# Mutating a minibinder against Damage response protein 1

The target is Damage response protein 1 from Golovinomyces cichoracearum.

Target sequence: MSLLERASHLKPASPPSIPAAPIPTVFRTFTPPALLPFNGQNDMPVFLAVRGKVYDVSVGRSFYGPGGPYENFAGRDASRGLAKGSFDVEMLTKDLEGPLDTLDDLNAEELESLQGWEDKFNEKYLVVGKLISVKQEQEQKNEKPKA

Starting binder: LVEELKRLSGAQREKLRRKKREILGENPERGTVRYILDTAERGEDEPDAYYELKDEGLMYIRMLLKQ

This is the structural model for those sequences.
């Protein structure tokens, strides 16, 4: 009996092992429009933002990429949806050119929930940048370069 | 984590079955969603299949139950 035949009793559709991935890119800023393409389509990495930090969640693509339970957050600011436990499109920033979601209306329970998600993301995924608004990006371009 | 799935009430399991039909009826190719919801429905103690990512699976179930 071959090794492959013995393995046939294993669980179907096992998730992939989490390999040590090479460092993908230089730490950068993202605006919401610039984050959008990192949605796992066309072999793109999957990024999402939580409380202003952009995470590379590609190792968790089965959850965050196309077809996964959290696919709505791919390439998006996931903060409100994770805080409120909702996949509704209302949780996503509708105007990608507008201000970031301030989350100022979250209550203590929602903030605690969001903090729990942020803690898990910090343990599991690489931070590849930070989320800024289009306006903030424009303001940075108007300032003197530091170098 | 798996023990929390075994403690789901009959009403919670019924809600998850309804959610499974709704979600997979619209997008039957969502294999990870099917896997998570099938596991929750049966409450299986299976160690290997999604062990590294099971926090996300359990949180997904919690989010669906809150809706």
């Amino acid at each position: 009996m071959s090794l492959l035949e013995r393995a046939s009793h294993l669980k179907p559709a096992s998730p992939p092992s989490i390999p040590a991935a090479p460092i993908p890119t230089v730490f950068r800023t993202f605006t919401p429009p610039a984050l959008l393409p990192f949605n796992g389509q066309n072999d793109m990495p999957v990024f999402l933002a939580v409380r202003g930090k952009v995470y590379d969640v590609s190792v968790g693509r089965s959850f965050y990429g196309p077809g996964g339970p959290y696919e709505n957050f791919a390439g998006r600011d996931a903060s409100r949806g994770l805080a409120k436990g909702s996949f509704d499109v209302e949780m996503l920033t509708k105007d990608l050119e507008g201000p970031l979601d301030t989350l100022d209306d979250l209550n203590a329970e929602e903030l605690e929930s969001l903090q729990g998600w942020e803690d898990k993301f910090n343990e599991k995924y690489l931070v590849v940048g930070k989320l800024i608004s289009v306006k903030q990006e424009q303001e940075q371009k108007n300032e003197k370069p530091k170098a | 984590l798996v023990e929390e799935l075994k403690r789901l009430s009959g009403a919670q399991r019924e809600k998850l079955r309804r959610k499974k039909r709704e979600i997979l009826g619209e997008n039957p190719e969502r294999g990870t969603v099917r896997y998570i919801l099938d596991t929750a429905e049966r409450g299986e103690d299976e160690p290997d299949a999604y062990y590294e990512l099971k926090d996300e699976g359990l949180m997904y179930i919690r989010m669906l139950l809150k809706q």

All structures and binding outcomes here are computed, not measured.

## 1. R30A, E56A

Q: If the binder carried R30A and E56A, would its predicted binding get stronger?

A: No, it would weaken sharply, and the starting design remains the parent, the best so far. Binder R30 hydrogen-bonds to the backbone of target G67 and G68 and forms a salt bridge with E71. Binder E56 engages target F63, Y64, Y70, K124 and Y125. Alanines cannot make those side-chain bonds, and the mutant has no reliable placement.

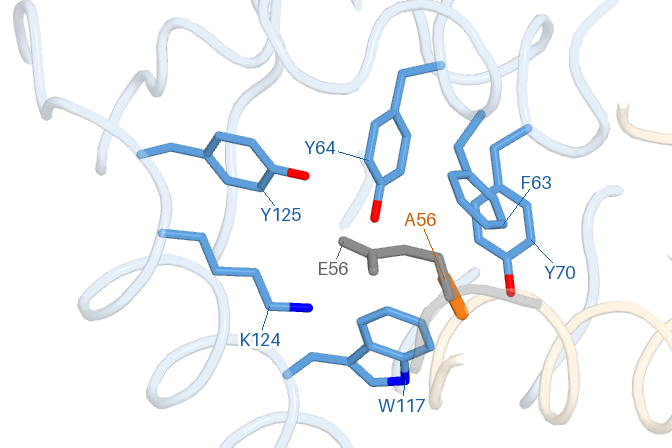
E56A near target F63, Y64, Y70 and K124, with the old side chain gray, the new one orange and target residues blue. These views use one predicted model apiece and draw its polar contacts as dashes; some don't hold up in repeat predictions, and the text doesn't count them.

## 2. K20R, E56N

Q: What do K20R and E56N do to predicted affinity?

A: They raise it, giving a new parent. In binder helix 5, the shorter, neutral N56 gives up bonds to target Y64, Y125 and K124 but nestles against F63, Y70 and W117. Binder position 20 stays off the interface. Neither mutation can be credited alone.

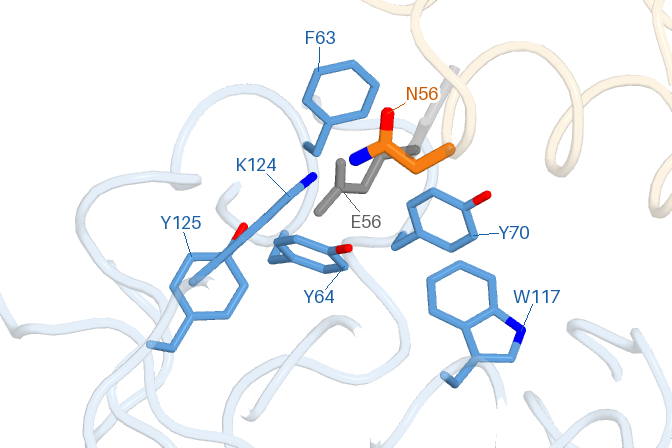
E56N among target F63, Y70, W117 and K124.

## 3. E29R, G31T, G57A

Q: Is predicted binding preserved with E29R, G31T and G57A?

A: Preserved and improved, so all three carry forward. Binder A57 rests against target F63, which glycine only grazed, and alanine may also steady helix 5. Binder T31 brushes target G67, while R29 makes no lasting contact.

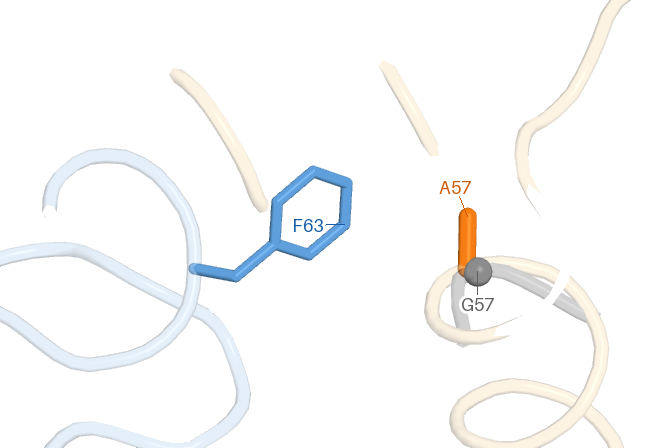
G57A beside target F63.

## 4. R30Y, Q67V

Q: Would R30Y and Q67V strengthen modelled binding?

A: No, it would fall steeply, with no trustworthy pose. Tyrosine in the binder's loop lacks the charge that pairs R30 with target E71. Binder Q67 only skims target F87, so losing arginine is the likelier cause.

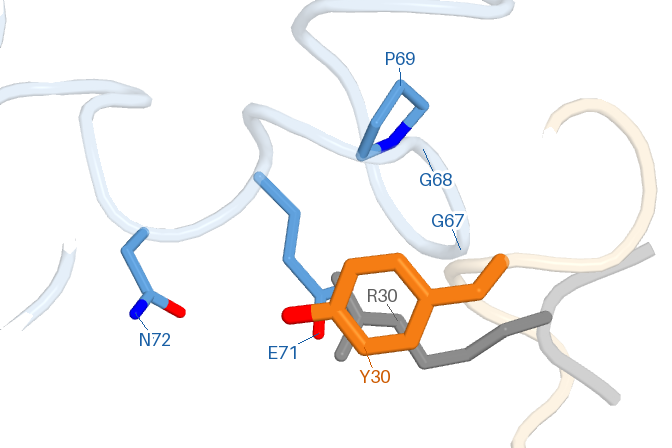
R30Y laid onto the earlier pose, near target G67, G68 and E71.

## 5. R30F, A57L, Q67I

Q: What do R30F, A57L and Q67I do to expected affinity?

A: They greatly reduce it, leaving the binder's placement uncertain. Phenylalanine offers neither R30's salt bridge to target E71 nor its hydrogen bond to G68. Binder L57 might also crowd target F63, but the three effects cannot be separated.

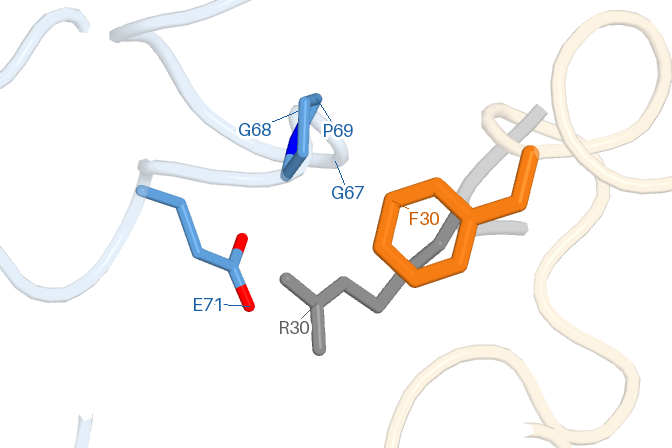
R30F laid onto the earlier pose, near target G67, G68 and E71.

## 6. R18E

Q: Does predicted binding survive R18E?

A: No, it drops heavily, and no dependable pose emerges. Binder R18, in helix 2, has no lasting contact with the target, so contacts do not explain the effect of this charge reversal.

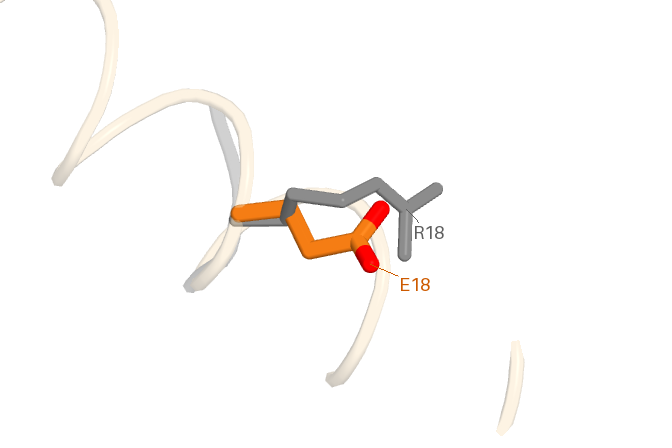
R18E laid onto the earlier pose, with no target residue close enough to draw.

## 7. K54E

Q: If the binder carried K54E, would its predicted binding get stronger?

A: Yes, and this mutant becomes the parent. The binder's loop trades a contact with target F63 for a salt bridge to K124, and binder N56 gains a hydrogen bond to target Y64. Opposite charges probably suit this spot better than two neighbouring lysines.

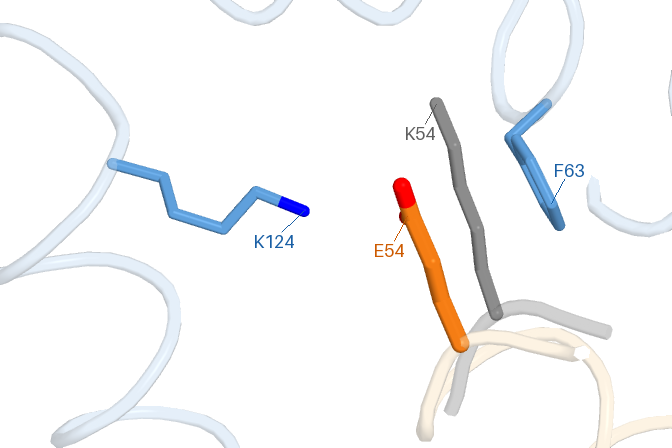
K54E near target F63 and K124.

## 8. Y35R, D45Y, Y51E

Q: How do Y35R, D45Y and Y51E affect computed affinity?

A: They reduce it sharply. These positions in binder helices 3 and 4 make no steady target contact, yet binder R30, E54 and N56 lose links to target G67, K124 and W117, respectively. The mutations may disturb the fold supporting the interface.

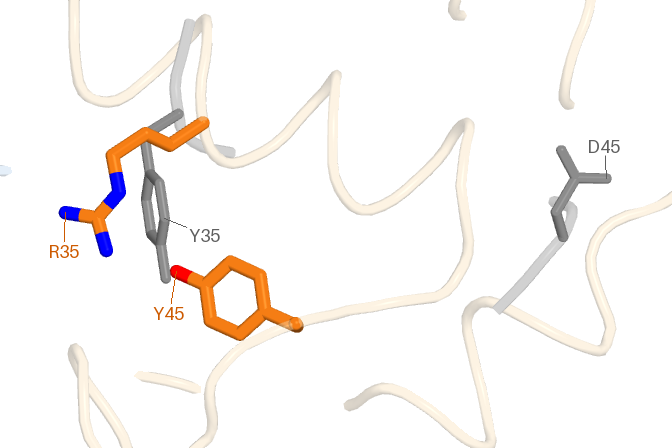
D45Y and Y35R, with the old binder laid onto the new pose and no target residue close enough to draw.

## 9. L5F, E26K, G43A

Q: Is modelled binding preserved with L5F, E26K and G43A?

A: Preserved and improved, and all three join the parent. They lie in binder helices 1, 2 and 3, and contacts with the target do not account for the gain. Better core packing or steadier helices are possible reasons.

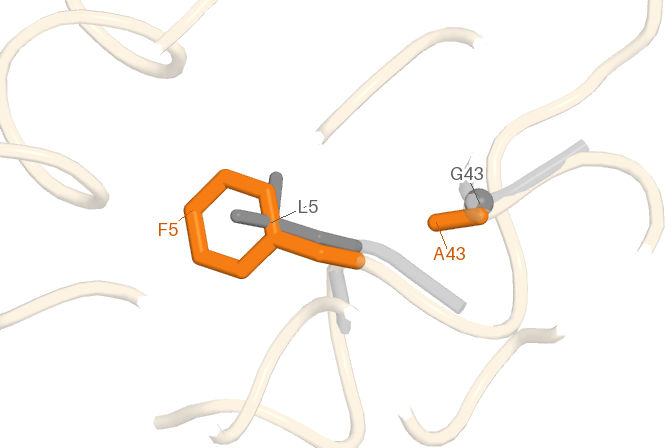
L5F and G43A, with no target residue close enough to draw.

## 10. M59F

Q: Would M59F make predicted binding stronger?

A: No, it would stay about the same, and the parent keeps methionine. Either greasy side chain lies against target W117 from helix 5, so the ring appears to add little. Binder M63 loses touch with target S86.

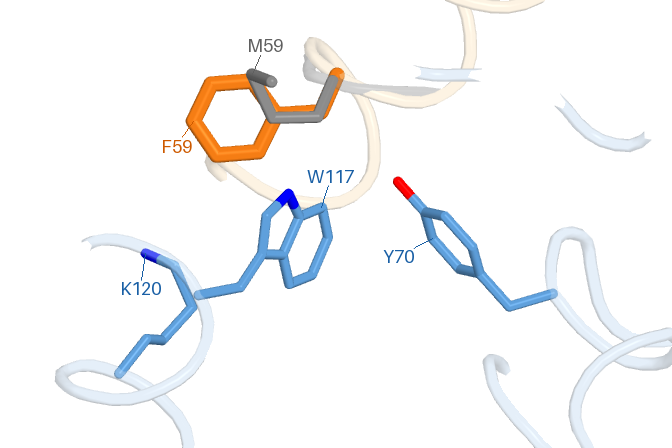
M59F near target Y70, W117 and K120.

## 11. R30K, A57E, Y60F

Q: What do R30K, A57E and Y60F do to predicted affinity?

A: They reduce it. Binder K30 keeps the salt bridge to target E71 but loses the backbone bonds to G67 and G68, which arginine's forked tip probably serves better. Binder E57 still meets target F63, though binder I36 no longer does. Binder F60 retains tyrosine's contacts with target P69, Y70 and F87.

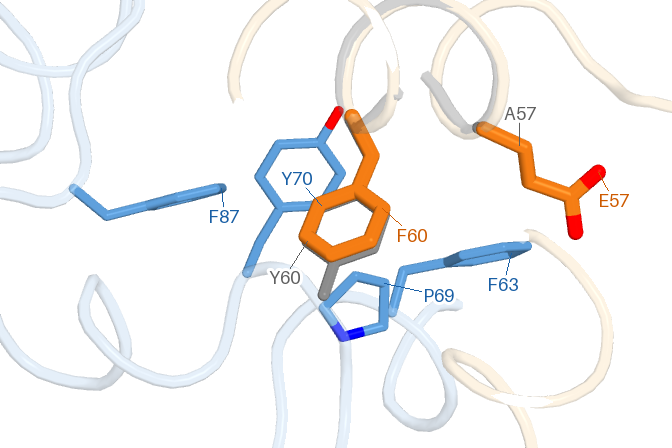
Y60F and A57E near target F63, P69, Y70 and F87.

## 12. E54H

Q: Does expected binding hold up with E54H?

A: No, it is greatly reduced. The salt bridge to target K124 becomes a hydrogen bond, and binder T32 slips off target F63. Histidine, like the earlier lysine, lacks the negative charge this position seems to favor.

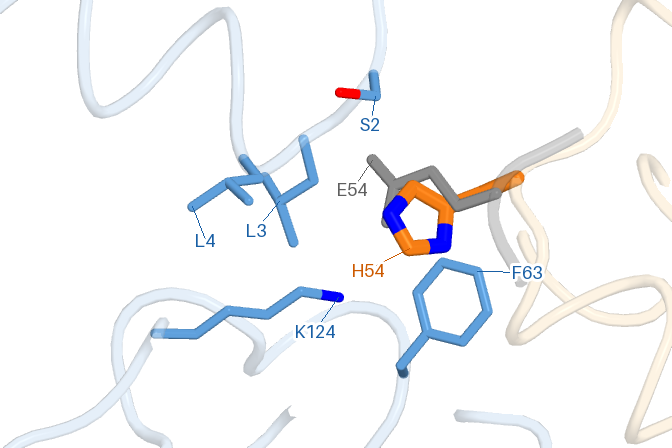
E54H near target F63 and K124.

## 13. A57Q, Y60L, K66R

Q: With A57Q, Y60L and K66R, would predicted binding get stronger?

A: No, it would weaken severely, with no reliable pose. Leucine may poorly replace the binder's Y60 ring against target P69, Y70 and F87. The other mutations alter residues that meet target F63 and the K84 backbone, so the cause is uncertain.

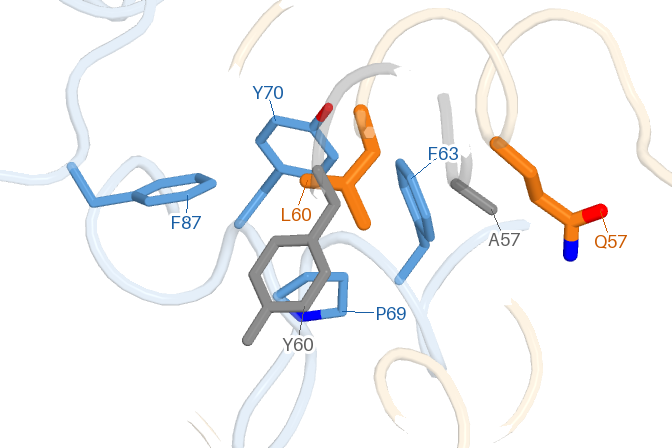
Y60L and A57Q near target F63, P69, Y70 and F87.

## 14. A43G, N56E

Q: What does restoring two starting residues, through A43G and N56E, do to modelled affinity?

A: It lowers it sharply. Binder E56 regains its salt bridge to target K124, but binder R30 loses its bond to target G67. Glycine may loosen helix 3, or E56 may compete with binder E54 for the same lysine.

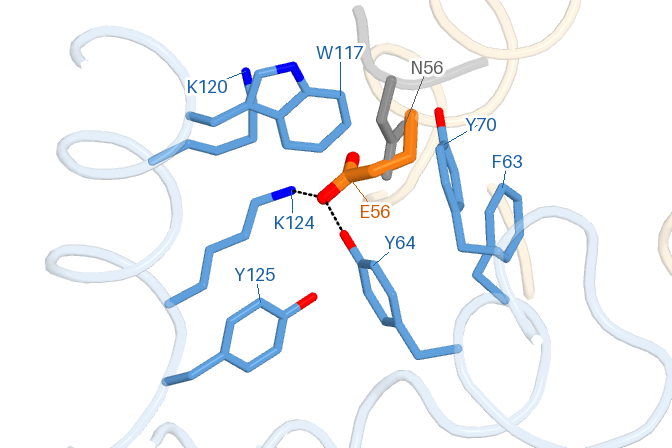
N56E among target F63, Y64, W117 and K124.

## 15. A57P

Q: Is predicted binding preserved with A57P?

A: No, it is reduced. Proline still meets target F63, but binder I36, D55 and M63 lose contacts with target F63, K120 and Y70, respectively. Its rigid ring, which leaves no backbone hydrogen to donate, may distort helix 5.

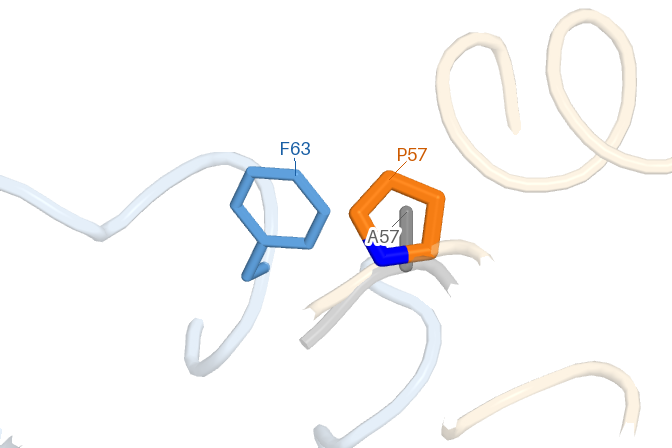
A57P beside target F63.

## 16. I36L, D55E, M63R

Q: Would I36L, D55E and M63R strengthen computed binding?

A: No, it would weaken greatly, and the pose shifts. Binder R63 gains bonds to target D88 and the G85 backbone but leaves Y70, a ring that may prefer nonpolar methionine. Binder L36 loses target F63, while E55 keeps the salt bridge to K120.

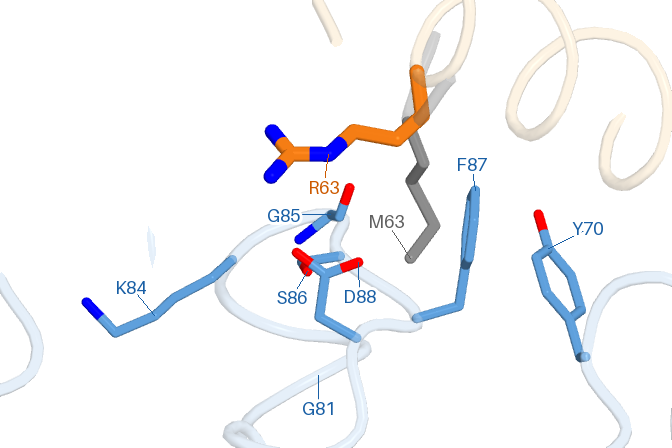
M63R near target Y70, G85, F87 and D88.

## 17. V33A

Q: What does V33A do to predicted affinity?

A: It reduces it steeply. In binder helix 3, valine presses against target P69, which alanine scarcely reaches. That small, snug hydrophobic contact appears to matter a great deal.

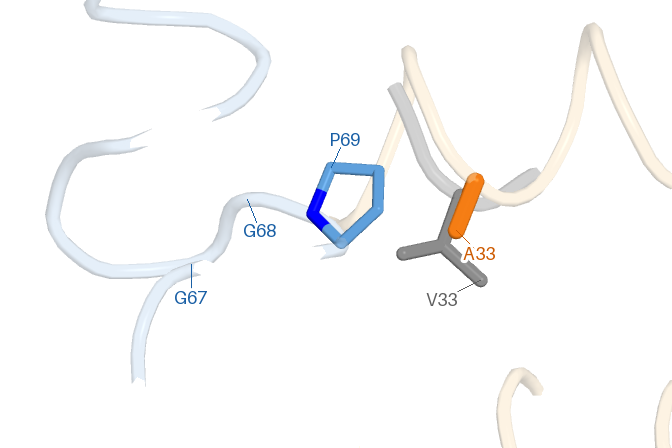
V33A near target G67, G68 and P69.

## 18. R18E, N56E, A57E

Q: Is expected binding preserved with R18E, N56E and A57E?

A: No, it is reduced. Binder E56 gains bonds to target Y125 and K124 but leaves W117, and binder I36 and M63 lose target F63 and Y70, respectively. Acids at 56 and 57 may crowd an already negative stretch. A pose persists despite R18E, still off the interface, so that mutation's earlier effect may depend on context.

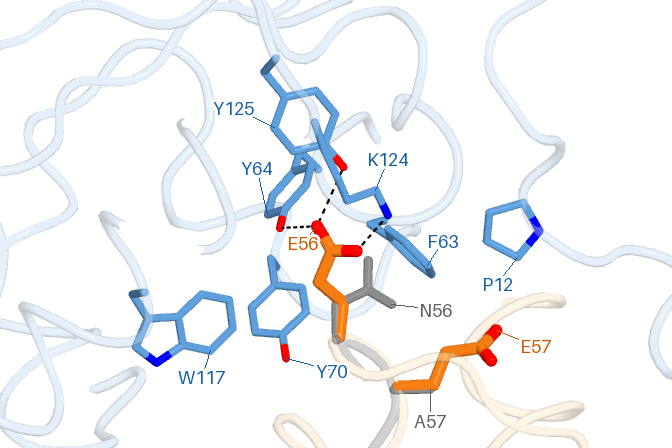
N56E and A57E near target F63, Y64, W117 and K124, with the old binder laid onto the new pose.

## 19. V33Q, M59Y

Q: If the binder carried V33Q and M59Y, would its predicted binding get stronger?

A: No, it would weaken sharply. Binder Q33 adds a hydrogen bond to the target's G67 backbone, but binder R30 and I36 lose links to target G68 and P69, respectively. Binder Y59 meets target W117 and K120. Since phenylalanine was tolerated at 59, losing valine is the likelier cause.

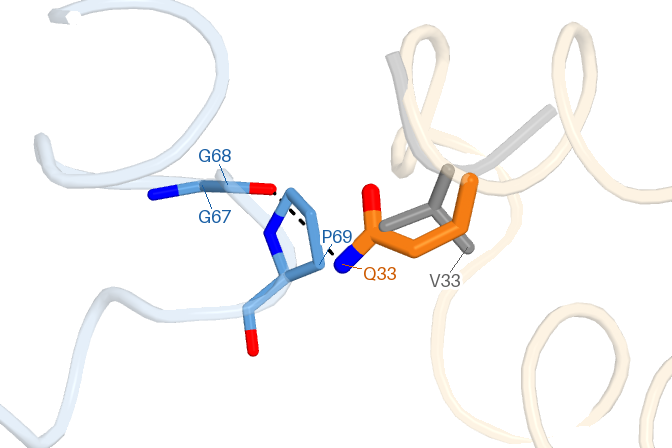
V33Q near target G67, G68 and P69.

## What this target wants

The best design is mutant 9, predicted to bind far better than the start. It carries L5F, K20R, E26K, E29R, G31T, G43A, K54E, E56N and G57A.

Final binder: LVEEFKRLSGAQREKLRRKRREILGKNPRRTTVRYILDTAERAEDEPDAYYELEDNALMYIRMLLKQ

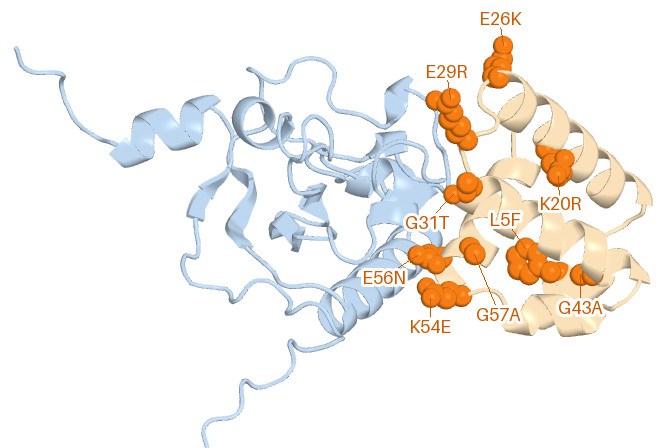
The final complex, with the target pale blue, the binder pale orange and side chains that differ from the start as orange spheres.

The predictions favor arginine at binder position 30, bridging the target's G67–G68 backbone and E71, with binder T32, V33 and I36 covering target F63 and P69. Position 33 seems to need valine's compact, nonpolar bulk.

In and just before helix 5, they favor acids at binder 54 and 55 facing target K124 and K120, neutral asparagine at 56, and small alanine at 57 against target F63. Methionine or phenylalanine at 59 suits target W117, while an aromatic at 60 and methionine at 63 cover target Y70 and F87.

They disfavor shrinking V33, removing the charge at 54 and placing proline at 57. Mutants that replace R30 or enlarge A57 also fare worse, though always with other mutations present. Extra polar bonds do not guarantee a predicted gain, and changes away from the interface can matter as much as those within it.